Swapping side chains in an antibody against a bacterial MmcQ/YjbR protein

A tyrosine, the second of an adjacent pair in a surface loop, stood at the center of this site, where both antibody chains reached it. The target was a bacterial DNA-binding protein of the MmcQ/YjbR family, and the binder was an antibody Fv with a heavy chain (HC) and a light chain (LC). All structures here were predicted, and every verdict on binding was computed from their interfaces, not measured.

Target sequence: MDKQQLLDYCLMKPGSEQDYQSDWQADRVRVAEKMFALIGEAYGRPVISLKCGIELAEQLRDRHAEIIPGYYLNKAHWNSVYLDGALPDSQFYQLIDISYQLVVAGLSKKKRQELGI

Starting Fv: VH: QVQLVQSGAEVKKPGSSVKVSCKASGGTFRYHDVSWVRQAPGQGLEWMGGILPVLGAANYAQKFQGRVTITADESTSTAYMELSSLRSEDTAVYYCAREDWSGVSPNTDFYFGLEIWGQGTTVTVSS VL: QSALTQPASVSASPGQSITISCTGTSSDVGELLGVSWYQQHPGKAPKLLIFDVNNRASGVSHRFSGSKSGNTASLTISGLQAEDEADYYCASLNRKDNLVFGTGTKVTVL

In silico complex, binder last:
């Protein structure tokens, strides 16, 4: 999986904004100031970290060697997914969609309307 | 709650190696980073490195690179820290520690904290 | 030399408030990511007080609070009590995702 393809996909989400955190050596993607994706490294390998429901997060870790608890994140709600494994591109996009929708669902109705989402 | 129980105190000669164990009980082991932290007498805390057991890969502090090896055994839920080429300044209490996310609010994104600590293992290096 | 500098000691009378600083002194620890604070009584393992700058760990008194500005984090202990006499350490991630502890601060309750 290519890092720039993931960033481009994240940035197609309505209201998404990206910045680079040099101290984290990571690209952060937020909607309404709330993070839904973080692209960096875990144990020297590239990852995308994404928010997920507790039960699905555990199931994904059990099924996929490429999916570990969110590196330096709340591991009940975040997974880190290795870019260099065998996970299909379509699954990365599904996981980004899940993360984005979880964060958006936590926004007020007014905020969602302001962003056109 | 997970408990971390470490191996007993050791007395070592300079130039030798020590291997300290850290056994986890009362919870899962596989997905929880284990850190190793030491404290020389009258001195501060010093992070040595850590490991995620499912990966078997470790990170090391630059100061210890080449002298420390951190490993994990999932079948026994035990992490190990081995320090080689011991010197008198390696005399310290060695702790294992890990995070415990079970008490973290669902609205918290970042969590960087060593919540659970072992009792410590005293290593004395003397001739 | 530690990349995170703390005052060596702080003292105050019971009921007073104290603040312990933790300053990043190298480019390696930059803006102090993931700041945590630990309390250690003599002969005991450290205890997590604060994580991610200002979040209290479970069971930690509201007398403990944290903040950060730039490359300096602060721990404030209000209503100082005798049991607060201990060593206090900050910790932060460096650019290689390694945990770095501060130099430590001895708190004395007068």
């Amino acid at each position: 999986m290519d890092k720039q393809q993931l960033l481009d996909y994240c940035l197609m989400k309505p209201g998404s904004e990206q910045d680079y955190q040099s101290d984290w050596q990571a690209d952060r993607v937020r909607v309404a100031e709330k993070m839904f994706a973080l692209i960096g490294e875990a144990y020297g390998r590239p990852v995308i970290s994404l928010k997920c429901g507790i039960e699905l997060a555990e199931q994904l870790r059990d099924r996929h060697a490429e999916i570990i608890p969110g590196y330096y994140l709340n591991k009940a709600h975040w997974n880190s997914v290795y870019l260099d494994g065998a996970l299909p591109d379509s699954q990365f996009y599904q996981l980004i969609d899940i993360s984005y929708q979880l964060v958006v669902a936590g926004l007020s109705k007014k905020k969602r309307q302001e962003l056109g989402i | 709650q997970v408990q971390l129980v470490q191996s007993g105190a050791e007395v070592k000669k300079p130039g030798s190696s020590v291997k300290v164990s850290c056994k986890a009980s009362g919870g899962t082991f596989r997905y929880h980073d284990v850190s190793w932290v030491r404290q020389a007498p009258g001195q501060g805390l010093e992070w040595m490195g850590g490991i995620l057991p499912v990966l078997g890969a470790a990170n090391y502090a630059q100061k210890f690179q080449g002298r420390v090896t951190i490993t994990a055994d999932e079948s026994t839920s035990t992490a190990y820290m081995e320090l080689s080429s011991l010197r008198s300044e390696d005399t310290a209490v060695y702790y294992c520690a890990r995070e415990d996310w079970s008490g973290v609010s669902p609205n918290t994104d970042f969590y960087f904290g060593l919540e659970i600590w072992g009792q410590g293992t005293t290593v004395t290096v003397s001739s | 030399q530690s990349a995170l500098t703390q005052p060596a000691s702080v003292s105050a009378s019971p009921g007073q408030s104290i603040t312990i600083s933790c300053t990043g002194t190298s480019s390696d620890v930059g803006e102090l990511l993931g700041v945590s604070w630990y309390q250690q009584h003599p002969g005991k393992a450290p205890k997590l007080l604060i994580f991610d700058v200002n979040n209290r760990a479970s069971g930690v008194s509201h007398r403990f609070s944290g903040s950060k500005s730039g490359n300096t984090a602060s721990l404030t202990i209000s209503g100082l009590q005798a049991e607060d006499e201990a060593d206090y350490y900050c910790a932060s991630l460096n650019r290689k995702d390694n945990l770095v502890f501060g130099t430590g601060t001895k708190v004395t309750v007068l």

Numbering runs sequentially along each chain, and residues without an HC or LC label belong to the target. The central tyrosine was Y72, in the loop from Y71 to H77, along which the antibody's CDR-H3 lay. CDR-H1 and CDR-H2 met a patch around Y43, R61 and I68, while CDR-L1 faced D23 and W24. Each design was built on the baseline, the best sequence up to that point, and compared with it.

Design 1. HC S105P replaced a CDR-H3 serine whose backbone hydrogen-bonded to N74. Predicted binding was improved, and the proline was carried forward. The bond to N74 survived, and HC A57 in CDR-H2 gained a contact with Y43. Because proline restricts the backbone, a second one beside HC P106 may have steadied the loop in a shape suited to the target.

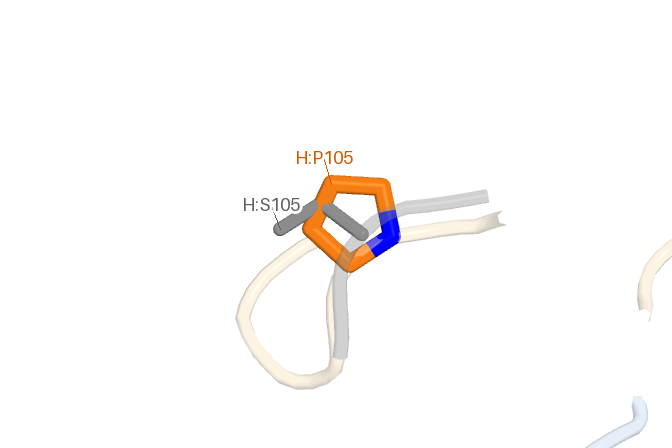
HC S105P is shown with the old side chain gray and the new one orange; target residues are blue in the close-ups, though none was near enough to draw here. In every panel, a dashed line is a polar contact in that particular model; the text counts only contacts that most of the models share.

Design 2. The swap HC D109N turned a CDR-H3 acid into its neutral amide. The aspartate had rested against M35 and W78 and shared a backbone-to-backbone hydrogen bond with N74. This was a poorer predicted binder, so the aspartate stayed. Asparagine made all the same contacts, which left the decline without a clear structural explanation.

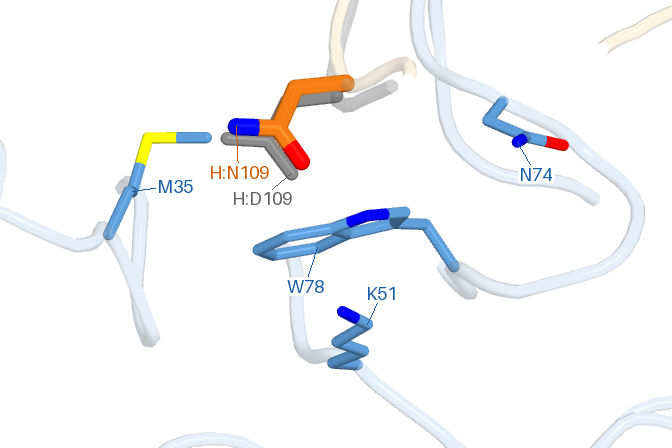
HC D109N is shown with target M35, K51, N74 and W78.

Design 3. Two swaps came together, HC F110L and LC R95K. The phenylalanine, in CDR-H3, had nestled among W24, M35, L38 and L73, and the arginine, in CDR-L3, had formed a salt bridge with D23. Predicted affinity fell steeply, and neither swap was kept. The complex could not be modelled reliably, so there were no new contacts to read. Leucine lacks the broad ring face of phenylalanine, and lysine offers fewer hydrogen-bonding options than arginine. Either loss, or both, could have been responsible.

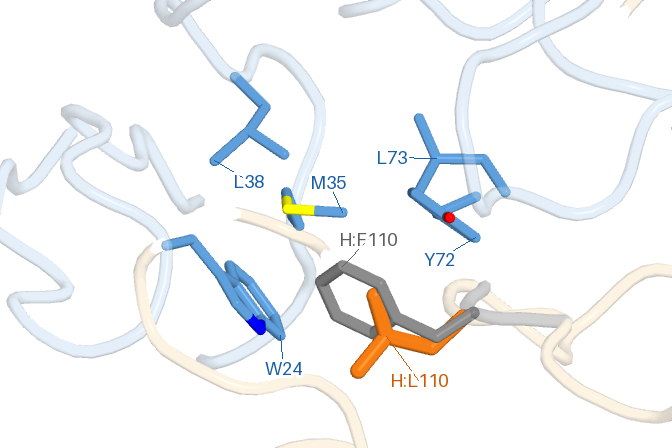
HC F110L is shown with target W24, M35, L38, Y72 and L73.

Design 4. LC D97N altered a CDR-L3 aspartate that lay against Y71 and Y72, with a backbone hydrogen bond to the latter. Predicted binding was reduced, and the baseline stood. The asparagine kept that bond, but its side chain now leaned on W24 and hydrogen-bonded to the W24 backbone. Those new contacts apparently did not repay the lost packing against the tyrosine pair.

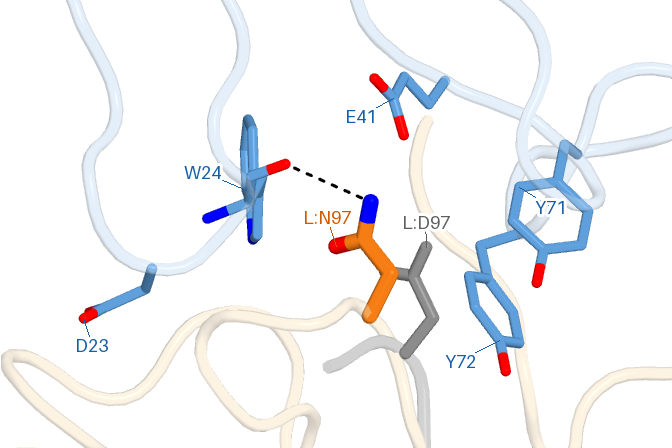
LC D97N is shown with target D23, W24, E41, Y71 and Y72.

Design 5. In CDR-H2, HC L52Y put an aromatic ring in place of a leucine that touched Y43 and I68. The swap was predicted to weaken binding and was dropped. Tyrosine kept both partners and reached P69 as well, but its neighbors paid for it. HC Y31 lost its contact with P69, and HC L55 traded I68 for A65. The ring was probably too bulky for a patch already shared by several side chains.

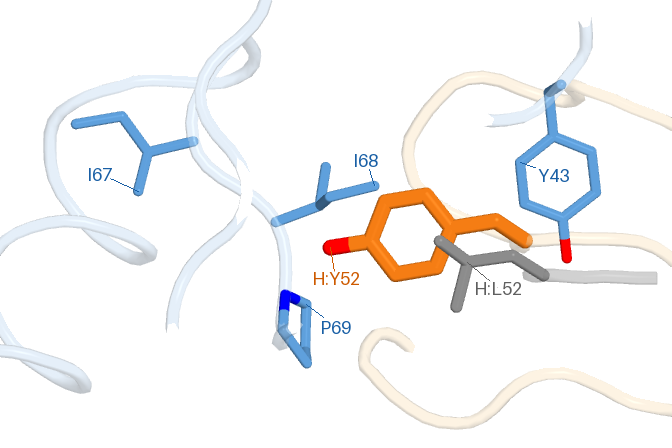
HC L52Y is shown with target Y43, I67, I68 and P69.

Design 6. LC L33R exchanged a CDR-L1 leucine, which had lain against W24, for a long, positively charged side chain. Predicted affinity rose, and this became the baseline. The arginine only grazed D23 and W24, so direct contacts did not account for the gain. A polar side chain may simply have been more at home than leucine beside the acidic D23.

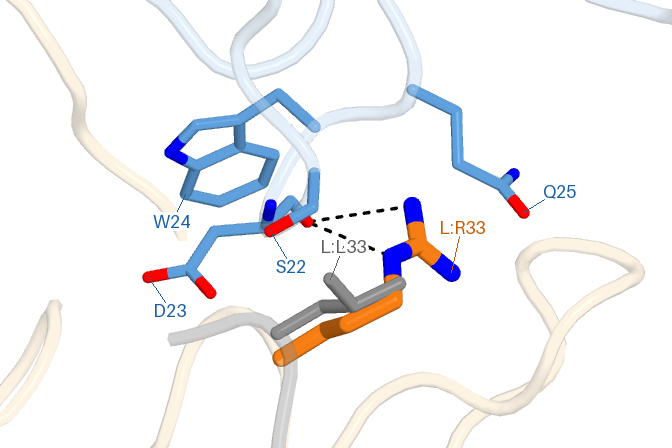
LC L33R is shown with target S22, D23, W24 and Q25, the old binder laid onto the new pose.

Design 7. LC A57P changed a CDR-L2 alanine that had no consistent contact with the target. Predicted binding was unchanged, and the alanine was retained. The proline likewise stayed clear of the target, so any stiffening probably had little bearing on the interface. Elsewhere, a hydrogen bond from HC Y31 to the R61 backbone disappeared at no evident cost.

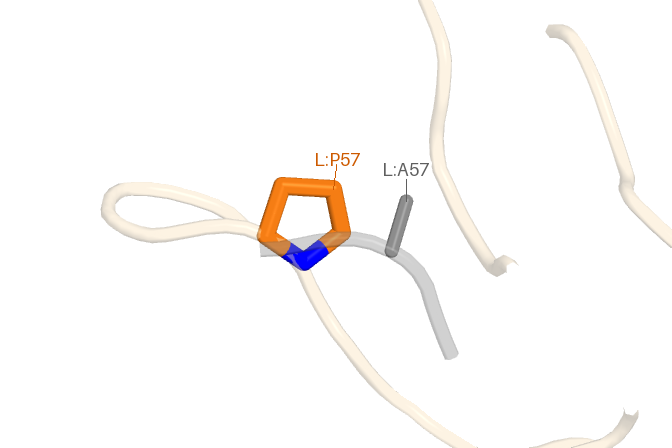
LC A57P is shown alone, with no target residue near enough to draw.

Design 8. LC G34H added a side chain at a CDR-L1 glycine that made no lasting contact with the target. The result was a poorer predicted binder and was set aside. Histidine did no more than brush W24, which hardly explained the drop. The loop may have needed the small size or backbone freedom of glycine.

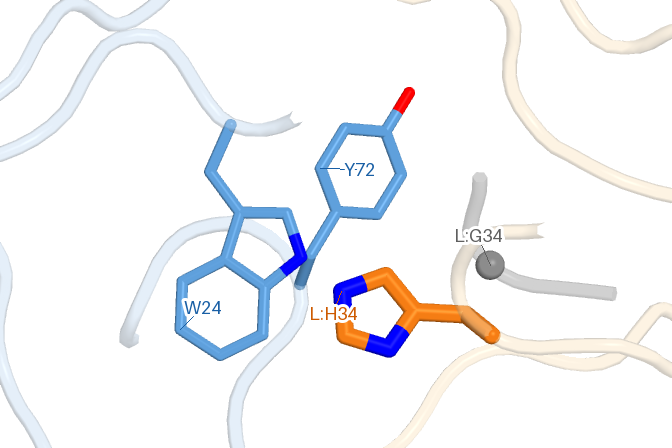
LC G34H is shown with target W24 and Y72.

Design 9. HC F110G removed the phenylalanine side chain that sat among W24, M35, L38 and L73. Predicted binding was greatly reduced, so the ring stayed. Glycine made only glancing contact with Y72 and L73, and the bond from HC Y31 to the R61 backbone was absent. Emptying a hydrophobic pocket was the likely cause, perhaps compounded by a floppier loop. This agreed with design 3, though it did not show that the leucine was to blame there.

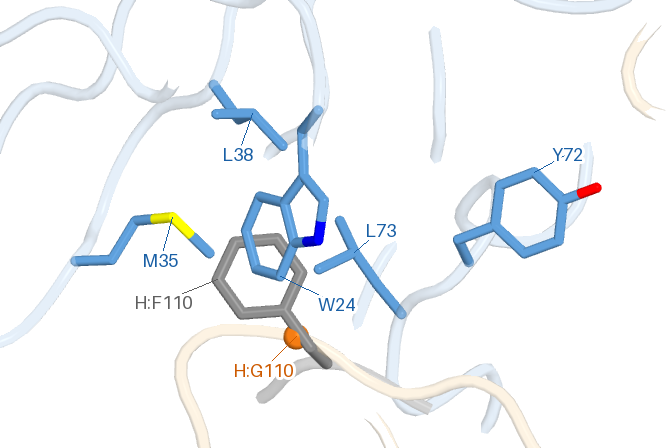
HC F110G is shown with target W24, M35, L38, Y72 and L73.

Design 10. LC R33H revisited the arginine that skimmed D23 and W24. Predicted affinity stayed about level, and the baseline kept its arginine. Histidine settled against W24 and hydrogen-bonded to it, while HC Y31 again let go of the R61 backbone. Since histidine is mostly neutral, the position seemed to suit polar side chains without requiring a full positive charge.

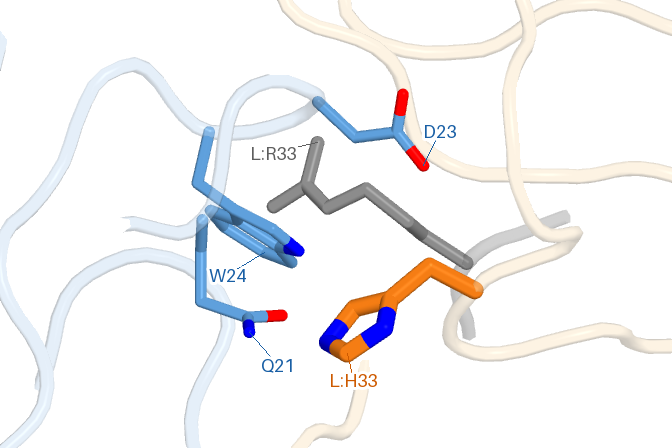
LC R33H is shown with target Q21, D23 and W24, the old binder laid onto the new pose.

Design 11. HC D109Y was paired with LC G30V. The aspartate had touched M35 and W78 and held N74 through its backbone, whereas the CDR-L1 glycine had no regular partner on the target. Together the swaps gave a better predicted binder, and both entered the baseline. The tyrosine preserved the aspartate's contacts and added a hydrogen bond to the M35 backbone, while the valine lightly touched D23. HC Y111 gained a backbone hydrogen bond to K75, and HC F110 lost contact with M35 and L38. A large ring may have covered M35 and W78 in a way the small asparagine of design 2 could not. Neither swap was tried alone, however, so the credit could not be assigned.

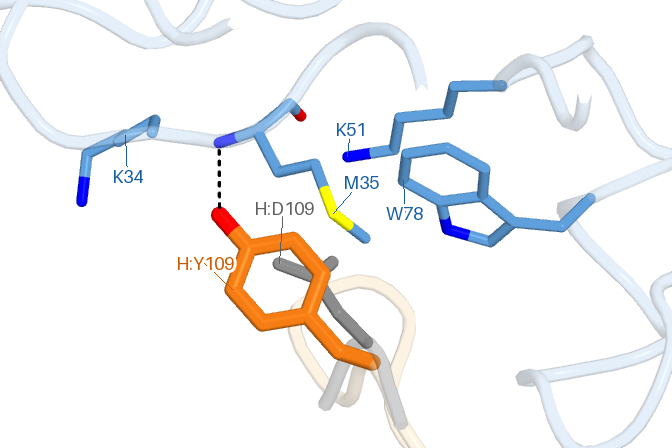
HC D109Y is shown with target K34, M35, K51 and W78.

Design 12. HC L52V shortened the leucine that contacted Y43 and I68. Predicted affinity fell sharply, and leucine remained. Valine scarcely reached Y43, and the antibody shifted on the target. HC Y31 lost its hydrogen bonds to R61 and D62, and HC D33 lost its bond to Y43. New contacts from HC W101 to N74, and from HC P106 to N74 and W78, did not compensate. Taken with design 5, this suggested a close size requirement, with valine too short and tyrosine too large.

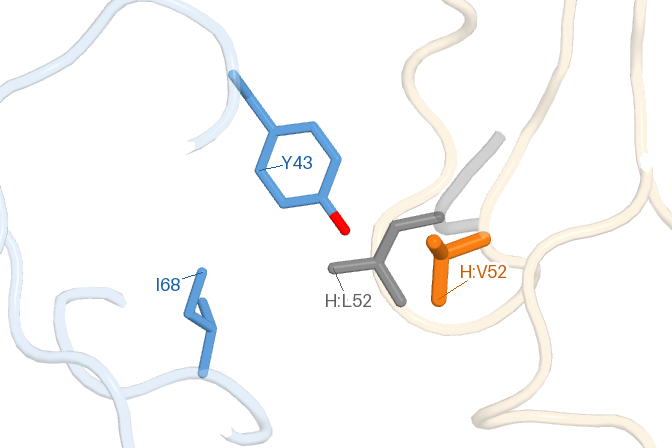
HC L52V is shown with target Y43 and I68.

Design 13. HC D33T replaced a CDR-H1 aspartate that hydrogen-bonded to Y43. The swap made little difference to predicted binding and was not adopted. Threonine lost the bond and only just touched Y43. That bond probably contributed little overall, as often happens when polar groups can pair with water instead.

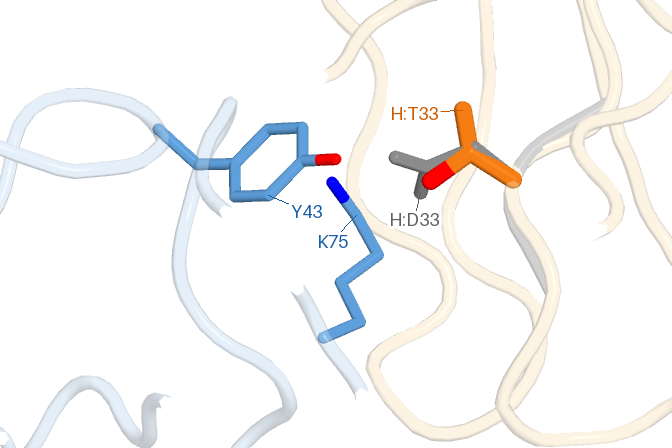
HC D33T is shown with target Y43 and K75.

Design 14. At the base of CDR-H3, HC E99G removed a glutamate that lay against K75 and formed a salt bridge with it. This was predicted to weaken binding severely, and the glutamate was kept. No trustworthy binding pose emerged. Loss of the charge pair was a plausible cause, although glycine could also have loosened the foot of the loop.

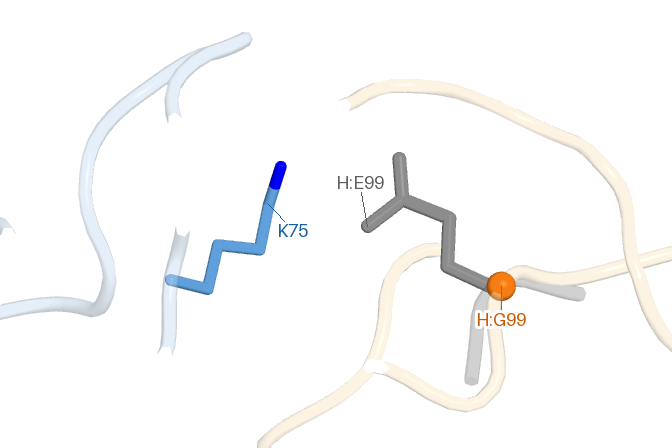
HC E99G is shown with target K75, the variant laid onto the earlier design's pose.

The best overall was design 11, carrying HC S105P, HC D109Y, LC G30V and LC L33R. It was a far better predicted binder than the starting Fv, and its interface was modelled with confidence.

Final Fv: VH: QVQLVQSGAEVKKPGSSVKVSCKASGGTFRYHDVSWVRQAPGQGLEWMGGILPVLGAANYAQKFQGRVTITADESTSTAYMELSSLRSEDTAVYYCAREDWSGVPPNTYFYFGLEIWGQGTTVTVSS VL: QSALTQPASVSASPGQSITISCTGTSSDVVELRGVSWYQQHPGKAPKLLIFDVNNRASGVSHRFSGSKSGNTASLTISGLQAEDEADYYCASLNRKDNLVFGTGTKVTVL

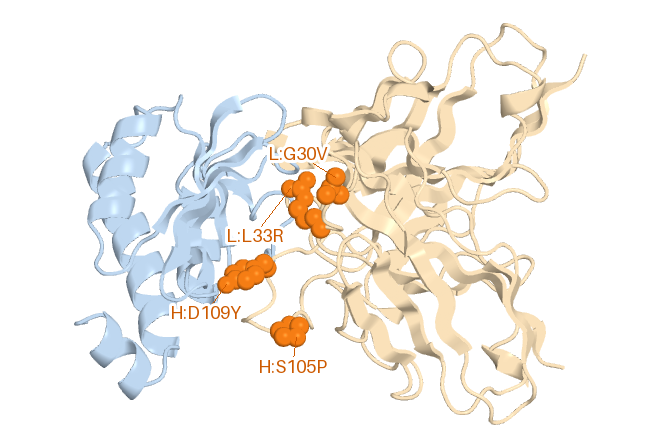
The whole final complex is shown with the target pale blue, the binder pale orange and the side chains that differ from the start as orange spheres.

Against this target, the predictions favored a CDR-H3 that followed the Y72 to K75 stretch with backbone hydrogen bonds, with proline at HC 105. Three side chains stood out as anchors: an aromatic ring at HC 110 against W24 and L73, an acid at HC 99 opposite K75, and a medium-sized hydrophobic leucine at HC 52 against Y43 and I68. Around them, the models preferred aspartate at LC 97 beside Y71 and Y72, and arginine or histidine at LC 33 near D23 and W24. Tyrosine at HC 109 and valine at LC 30 were supported only as a pair, and the salt bridge from LC R95 to D23 seemed worth keeping, though it was never tested alone. HC 33 and LC 57 tolerated the swaps tried. The changes to avoid, by these predictions, were stripping or resizing the anchors, putting asparagine at HC 109 or LC 97, and adding bulk at LC G34.